# Tuning a minibinder against a BFN domain protein

The surface covered by this minibinder combined exposed strand residues, a long proline-containing loop and a helix where hydrophobic side chains lay among charged ones. It belonged to a BFN domain-containing protein from Actinomycetota.

Target sequence: MIEVRVAEIRVSGVETAPVVVLVEVGGAGRRLPIWMSHGGAAAIFGATDEPDEDRPSIHDVAGQLALALAEPLIEARITACDEGEYYAELVFANRAIATRASDAIAVALRVGCRVLCAPEVLDEYGLIPAPDADPLVGDDEVERFREFLDSVNPDDFSGGPEKL

Starting binder, 83 residues: HRLITFEEFRSVFIKTAEKLIKLFPKEPAEETKKILEEFKKDATSENSQKKFNILAENLEKNLGFSEREAERQVLYNFLQFLQ

Here is the predicted structure of the unmutated complex.
């Protein structure tokens, strides 16, 4: 299991679902964009604020119940992905409870426990970031690549493509 | 530095697309897969640019990338498979 953190929450309008981006702690810093409902993203976003002691969310209550029953939440896990749907669980000392990925993350942030991801999920679905400062993918290199794509011709490949 | 054949270029670009569309929601992913299958049948330069644009637009629309971020990400993934 590999530790991940919420890096950002992307909201681009009413017609598109929000995306919560998890980032691998260490390694290549792989990013895992998770498409989810507005309610799921809101639950995660709400964990970045101070809790409202008078009107706790269900995610706050879940953590409080675990403490009250002497069954503290140990960690949340992202266990699998299938066609853009992520499977998660809340892990306790003697059991794990399957949850939506959004709910597992939202509870974990409020409780302050780690969020872990299966290595195979990051291997298959993780995105290695392309930072602005990388000379191989700067704006000039993207423009050269676009020009190359306009010139690609099966019959005329004797010289090969330009170095990318 | 190395020379590649047109078939190597097509293979690497298709692999790039397949890797990126795994991140898309189901419906856009299926739509993009259909476009890739058409690309495999007809590999003109116009289709290569169209494929690049579709990948970048889907990253932007479905995953909230900025246009520059999406384009850089497509190129970066291509370069990873080229090595």
């Amino acid at each position: 299991m590999i530790e991940v953190r919420v890096a950002e929450i992307r909201v681009s309008g009413v017609e598109t679902a929000p995306v919560v981006v998890l980032v691998e702690v260490g390694g290549a810093g792989r990013r895992l964009p998770i498409w989810m409902s507005h309610g799921g993203a809101a639950a995660i976003f709400g964990a970045t604020d101070e809790p409202d002691e008078d009107r706790p969310s269900i995610h706050d209550v879940a953590g409080q119940l675990a403490l009250a029953l002497a069954e503290p939440l140990i960690e949340a896990r992202i266990t699998a992905c299938d066609e853009g749907e992520y499977y998660a669980e809340l892990v306790f000392a003697n059991r794990a409870i399957a949850t939506r990925a959004s709910d597992a993350i939202a509870v974990a942030l409020r409780v302050g426990c780690r969020v872990l991801c299966a290595p195979e999920v990051l291997d298959e679905y993780g995105l290695i970031p392309a930072p602005d400062a990388d000379p191989l993918v700067g704006d000039d290199e993207v423009e050269r690549f676009r020009e190359f794509l306009d010139s690609v011709n099966p019959d005329d490949f004797s010289g090969g493509p330009e170095k990318l | 530095h190395r020379l590649i054949t047109f078939e190597e270029f097509r293979s690497v670009f298709i692999k790039t697309a397949e890797k990126l569309i795994k991140l898309f929601p189901k419906e856009p992913a299926e739509e993009t897969k259909k476009i890739l299958e058409e690309f495999k049948k007809d590999a003109t330069s116009e289709n290569s640019q169209k494929k690049f644009n579709i990948l970048a637009e889907n990253l932007e629309k479905n995953l909230g990338f900025s246009e520059r971020e999406a384009e850089r990400q497509v190129l970066y993934n291509f370069l990873q498979f080229l090595q």

All structures and binding effects described here came from computational prediction, not from laboratory measurement. Each step mutated the parent, meaning the best design so far, and was judged against it. Residues belong to the binder unless identified as the target's.

## 1. Leu3Glu

The Leu3Glu variant was predicted to be a far stronger binder than the starting design. Leu3, in the N-terminal strand, had made no lasting contact, whereas glutamate lay against target Pro161 and Lys163. Its neighbours Arg2 and Ile4 gained backbone hydrogen bonds with target Leu164 and Glu162, respectively, and Gln49 bonded to the backbone of target Arg146. A polar side chain here may have helped the strands pair. This variant became the parent.

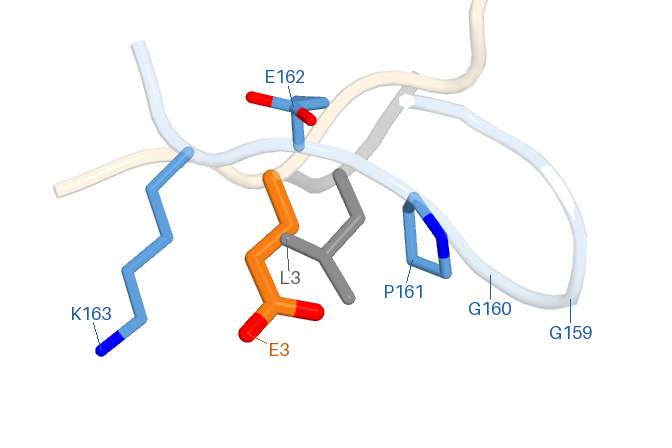
Leu3Glu, with the old side chain gray, the new one orange and target residues, including Pro161 and Lys163, blue. The close-ups each come from a single predicted structure, whose polar contacts are dashed; only those that persist from model to model count as bonds in the text.

## 2. Leu23Ile/Phe65Tyr

Versus the parent, Leu23Ile/Phe65Tyr was predicted to bind far worse. In helix 1, isoleucine kept target Leu127 but exchanged target Pro33 for Tyr125. Loop residue Phe65 had also rested on target Leu127, which tyrosine only grazed, and Arg2 lost its backbone bond. Branching near the backbone or the added hydroxyl could have disturbed this hydrophobic patch.

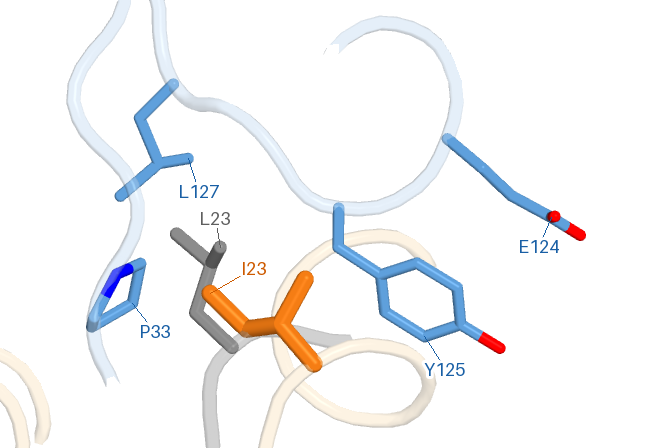
Leu23Ile near target Pro33, Tyr125 and Leu127, with the old binder laid onto the new pose.

## 3. Phe52Ile/Arg68Asp

With Phe52Ile/Arg68Asp, predicted binding weakened. Phe52 in helix 3 had spanned target Phe145, Arg146 and Leu149, but the smaller isoleucine reached only the last. In helix 4, aspartate gave up Arg68's salt bridge with target Asp139 and found no replacement. Either the reduced packing or the charge reversal could have been responsible.

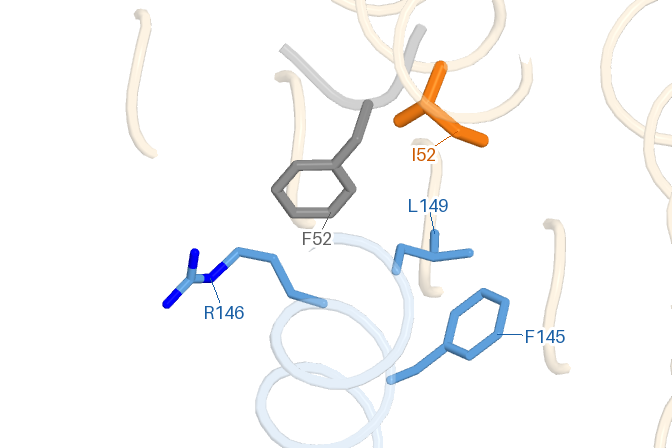
Phe52Ile beside target Phe145, Arg146 and Leu149.

## 4. Lys51Leu/Asn62Phe

The Lys51Leu/Asn62Phe variant was modelled as a much stronger binder than the parent. Both positions lay in helix 3, where neither lysine nor leucine at 51 engaged the target consistently. Asn62 had touched target Trp35, and phenylalanine kept that contact while reaching target Thr16. The aromatic ring plausibly buried more surface, although leucine might also have stabilized the helix. Both mutations joined Leu3Glu in the parent.

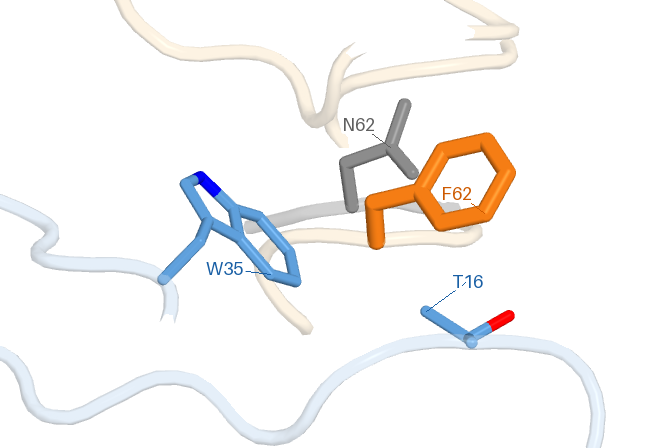
Asn62Phe beside target Thr16 and Trp35.

## 5. Arg72Phe

Compared with the parent, Arg72Phe bound far worse in the prediction. From helix 4, Arg72 had hydrogen-bonded to the backbone of target Pro131, Asp132 and Val137. Phenylalanine lay against target Ala130, Pro131 and Val142, but its ring could donate no hydrogen bonds, which this loop appeared to favor. Farther away, Lys19 lost its bonds to the backbone of target Asp123 and Glu124.

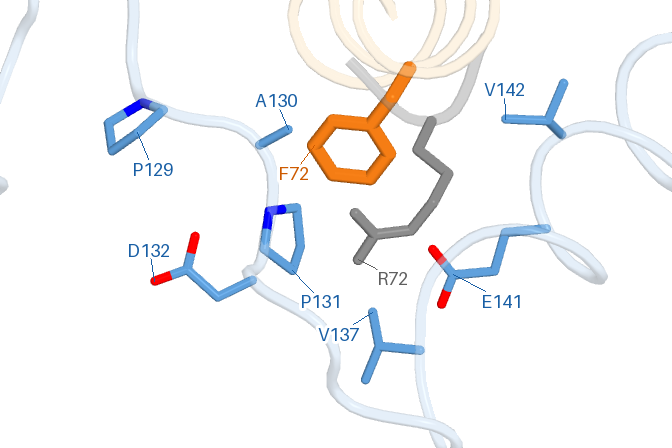
Arg72Phe among target Ala130, Pro131, Asp132, Val137 and Val142.

## 6. Ser48Asn

With Ser48Asn, computed binding held about steady. Asparagine preserved this helix 3 position's contact with target Leu149 and added a hydrogen bond to that residue's backbone. Meanwhile, Ser45 lost its backbone bond with target Val152, so gain and loss may have cancelled. The parent kept serine.

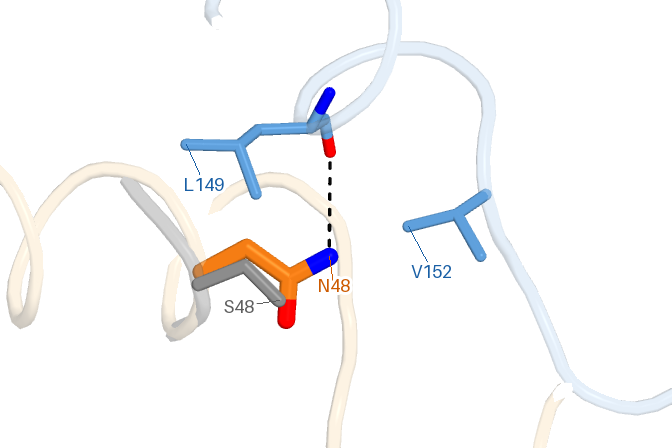
Ser48Asn beside target Leu149 and Val152.

## 7. Leu63Met

The Leu63Met variant was predicted to be a weaker binder than the parent. At the end of helix 3, leucine had covered target Pro33 and Trp35. Methionine kept the proline but left the tryptophan, extending to target Arg31 and Leu127. Its longer, more flexible chain may have fitted less snugly despite the wider reach.

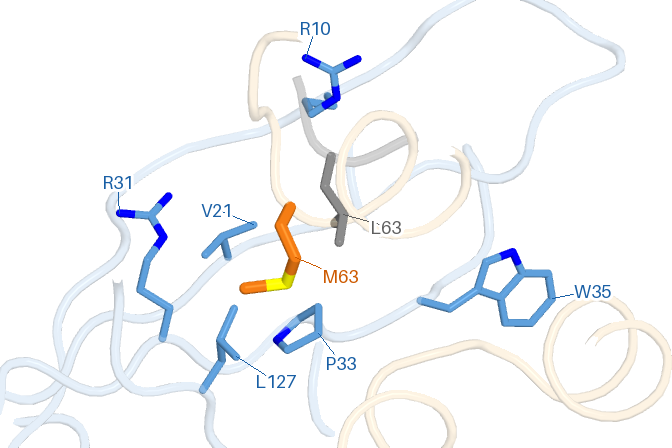
Leu63Met among target Arg31, Pro33, Trp35 and Leu127.

## 8. Phe78Ile

Versus the parent, Phe78Ile was expected to bind worse. Phe78 in helix 4 had bridged target Phe145 and Leu164, linking a helix to the terminal strand. Isoleucine reached only the phenylalanine, suggesting that the ring's span mattered. Ser45 gained hydrogen bonds to the target backbone, but Ser48 lost touch with target Leu149.

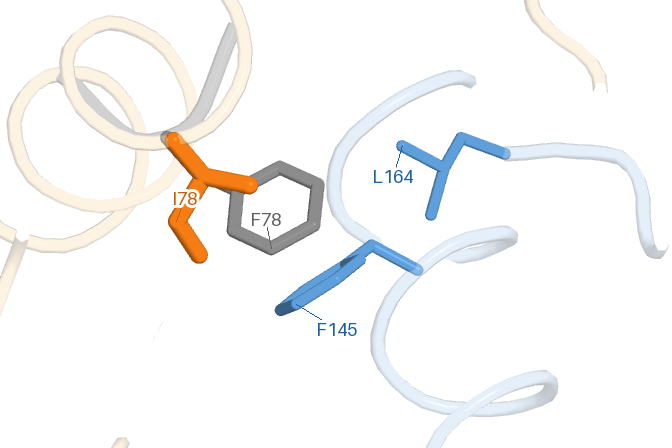
Phe78Ile beside target Phe145 and Leu164.

## 9. Phe6Met/Pro25Ile

With Phe6Met/Pro25Ile, predicted binding weakened sharply. In the parent, Phe6 in helix 1 met target Val152 and Pro154, while loop residue Pro25 leaned on target Trp35. The variant could not be placed reliably, so its contacts offered no explanation. Losing either an aromatic anchor or proline's restraint on the loop might have contributed.

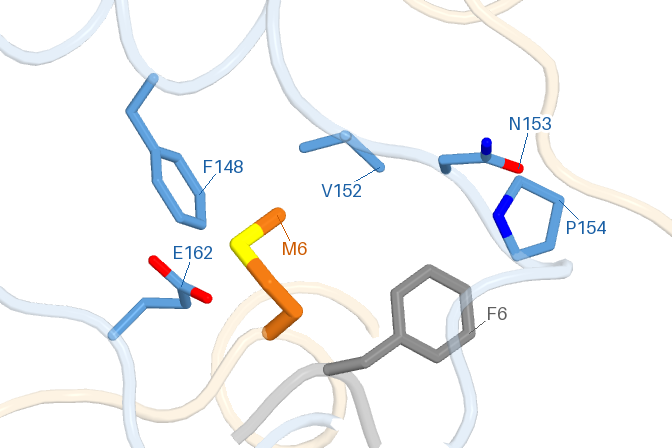
Phe6Met near target Val152 and Pro154, with the variant laid onto the parent's pose.

## 10. Leu23Ile/Arg72Val

The Leu23Ile/Arg72Val variant was computed to be a far weaker binder than the parent. Ile23 added target Tyr125 to leucine's packing partners but lost the backbone hydrogen bond to target Trp35. Val72 touched only target Gly138, without arginine's bonds to the loop. This echoed steps 2 and 5, although the cost could not be divided between the mutations.

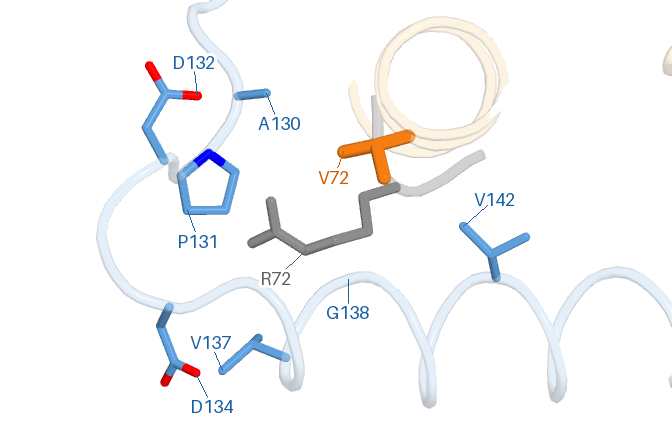
Arg72Val near target Pro131, Asp132, Val137 and Gly138.

## 11. Asn77Trp

Relative to the parent, Asn77Trp was predicted to bind much worse. Asn77 in helix 4 had only brushed target Leu127, and tryptophan merely skimmed target Gly126 and Leu127. Neighbouring Tyr76 lost contact with target Pro129. The bulky ring may have disturbed local packing, but these small changes did not explain so large an effect.

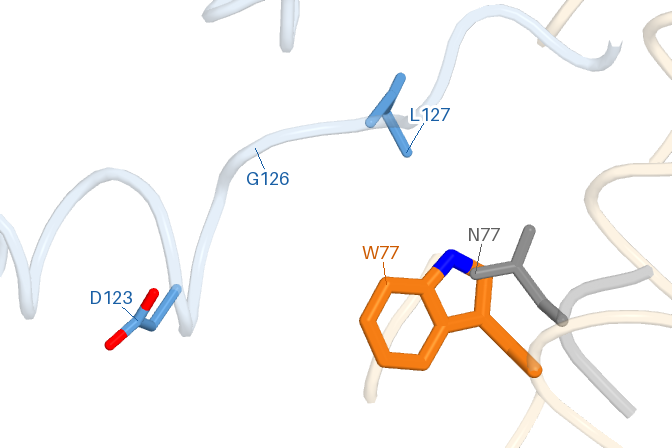
Asn77Trp near target Asp123, Gly126 and Leu127.

## 12. Gln80Phe

With Gln80Phe, modelled binding fell steeply. Gln80, late in helix 4, had made glancing contact with target Ile128, and phenylalanine found no stable partner. The contacts left the result unexplained, though an exposed hydrophobic ring is generally a poor substitute for a solvated amide.

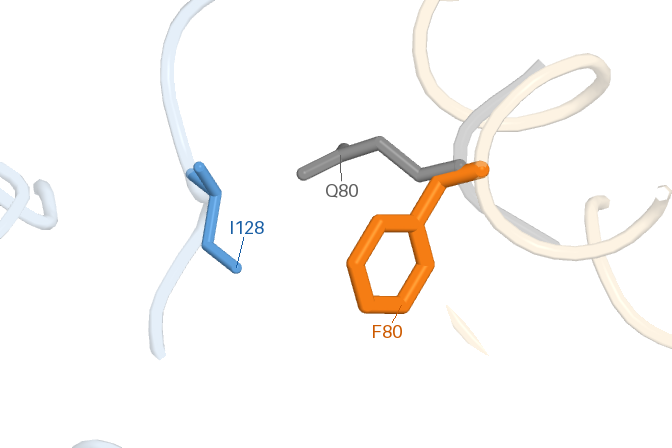
Gln80Phe near target Ile128.

## 13. Phe52Trp/Leu75Tyr

The Phe52Trp/Leu75Tyr variant was a far weaker binder than the parent in the prediction. Trp52 kept phenylalanine's partners and added target Val142. In helix 4, Tyr75 retained target Glu141, Val142 and Phe145 but lost Val137. Ile4, Lys19 and Gln49 also shed contacts, suggesting that extra bulk at one or both sites had shifted the wider interface.

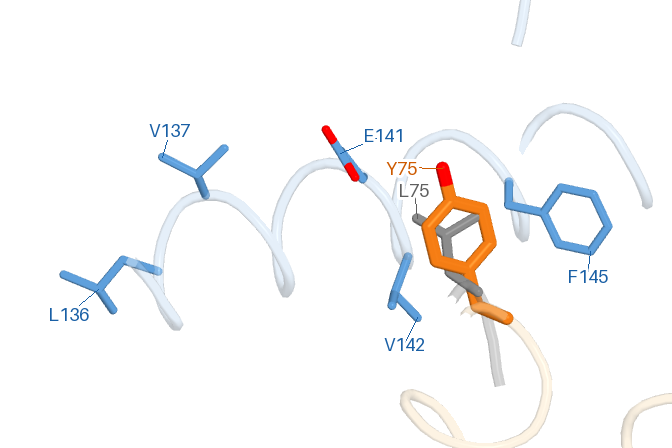
Leu75Tyr among target Val137, Glu141, Val142 and Phe145.

## 14. Glu3Lys

Versus the parent, Glu3Lys was predicted to bind about equally well. Glutamate had rested against target Pro161, while lysine only brushed target Glu162. Tolerance of the opposite charge suggested that the gain in step 1 owed more to polarity, or to removing leucine, than to negative charge. The parent kept glutamate.

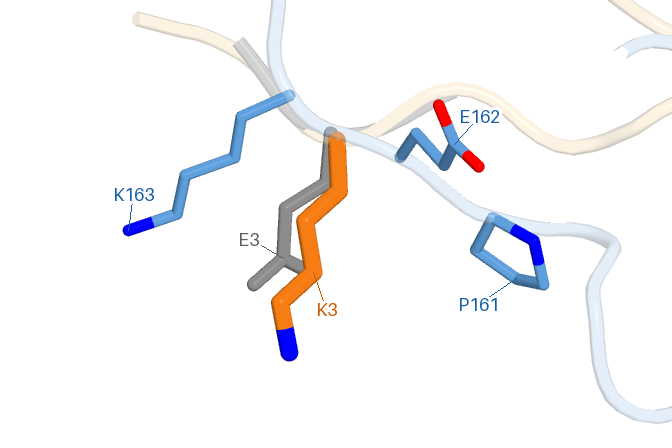
Glu3Lys beside target Pro161, Glu162 and Lys163.

## 15. Leu75Ile

With Leu75Ile, computed binding stayed about level. Like tyrosine in step 13, isoleucine kept target Glu141, Val142 and Phe145 and lost Val137, so that contact appeared dispensable. Arg72 gave up its bonds to target Asp132 and Val137 while meeting target Ala133, implying some freedom in how arginine held the loop. The parent kept leucine.

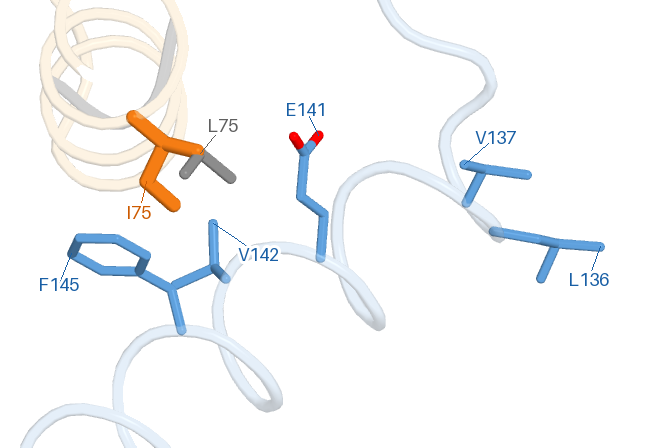
Leu75Ile among target Val137, Glu141, Val142 and Phe145.

## 16. Gly64Ser/Glu71His

The Gly64Ser/Glu71His variant was predicted to be a much weaker binder than the parent. Loop residue Gly64 had grazed target Arg10, while Glu71 in helix 4 had touched target Val142 and formed a salt bridge with target Arg146. No dependable arrangement of the new complex emerged. Possible causes were the missing negative charge and the loss of glycine's flexibility between helices.

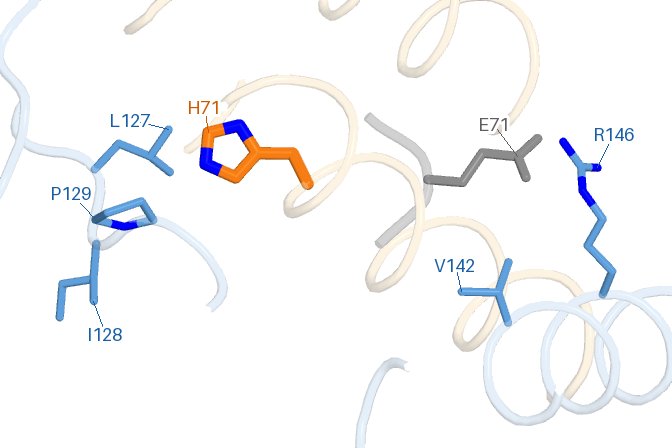
Glu71His near target Val142 and Arg146, with the variant laid onto the parent's pose.

## 17. Phe62Glu

Against the parent, Phe62Glu was expected to bind worse. Glutamate still touched target Trp35, and its backbone bonded to target Arg10, but the contact with target Thr16 disappeared. Gln73 also lost its hold on target Leu127 and Ile128. This single mutation supported a role for the ring introduced in step 4, without settling what Leu51 contributed.

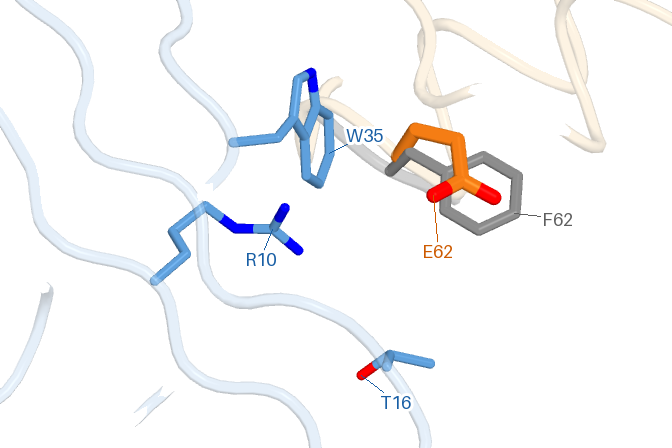
Phe62Glu beside target Arg10, Thr16 and Trp35.

## 18. Lys19Asn/Ser45Leu

With Lys19Asn/Ser45Leu, predicted binding weakened greatly. Lys19 in helix 1 had donated hydrogen bonds to the backbone of target Asp123, Glu124 and Gly126, and the shorter asparagine held none of them. In helix 3, Leu45 preserved serine's contacts with target Asp150 and Val152, while Ser48, Phe62 and Leu63 lost packing. Lysine's missing reach was a plausible cause, though neither mutation was tried alone.

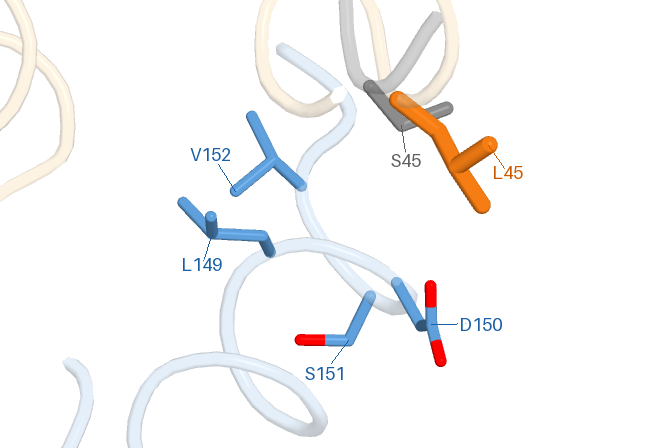
Ser45Leu beside target Leu149, Asp150, Ser151 and Val152.

## The resulting design

The best design was the parent established in step 4, Leu3Glu/Lys51Leu/Asn62Phe. It was predicted to bind far better than the starting binder, with a confidently modelled interface.

Final sequence: HREITFEEFRSVFIKTAEKLIKLFPKEPAEETKKILEEFKKDATSENSQKLFNILAENLEKFLGFSEREAERQVLYNFLQFLQ

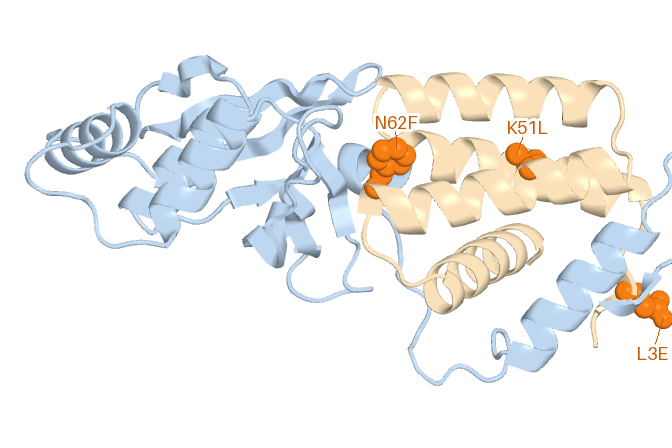
The whole final complex, with the target pale blue, the binder pale orange and the side chains of Leu3Glu/Lys51Leu/Asn62Phe as orange spheres.

## What this target wants from a binder

The predictions favored well-fitted hydrophobic side chains in two regions. Around target Phe145, Leu149 and Val152, the interface rested on phenylalanines at binder positions 6, 9, 52 and 78, with leucine or isoleucine at 75. Around target Pro33, Trp35 and Leu127, it used Leu23, Pro25, Phe62, Leu63 and Phe65. Single mutations gave the clearest support for rings at 62 and 78 and leucine at 63.

The favored polar contacts often involved the target's backbone. Long hydrogen-bond donors, Lys19 and Arg72, reached it directly, and Gln73 and Tyr76 lined the long loop. The N-terminal strand paired with the target, accepting either glutamate or lysine at position 3. The best design also retained salt bridges from Arg68 to target Asp139 and from Glu71 to target Arg146, although these positions were changed only in double mutants.

The predictions argued against replacing Arg72 with a hydrophobic residue, placing large rings at the peripheral positions 77 and 80, and enlarging 52 and 75 together. Ile23 also warranted caution, since both variants carrying it fared far worse. Above all, they favored extending contact while leaving the existing packing and backbone hydrogen bonds in place.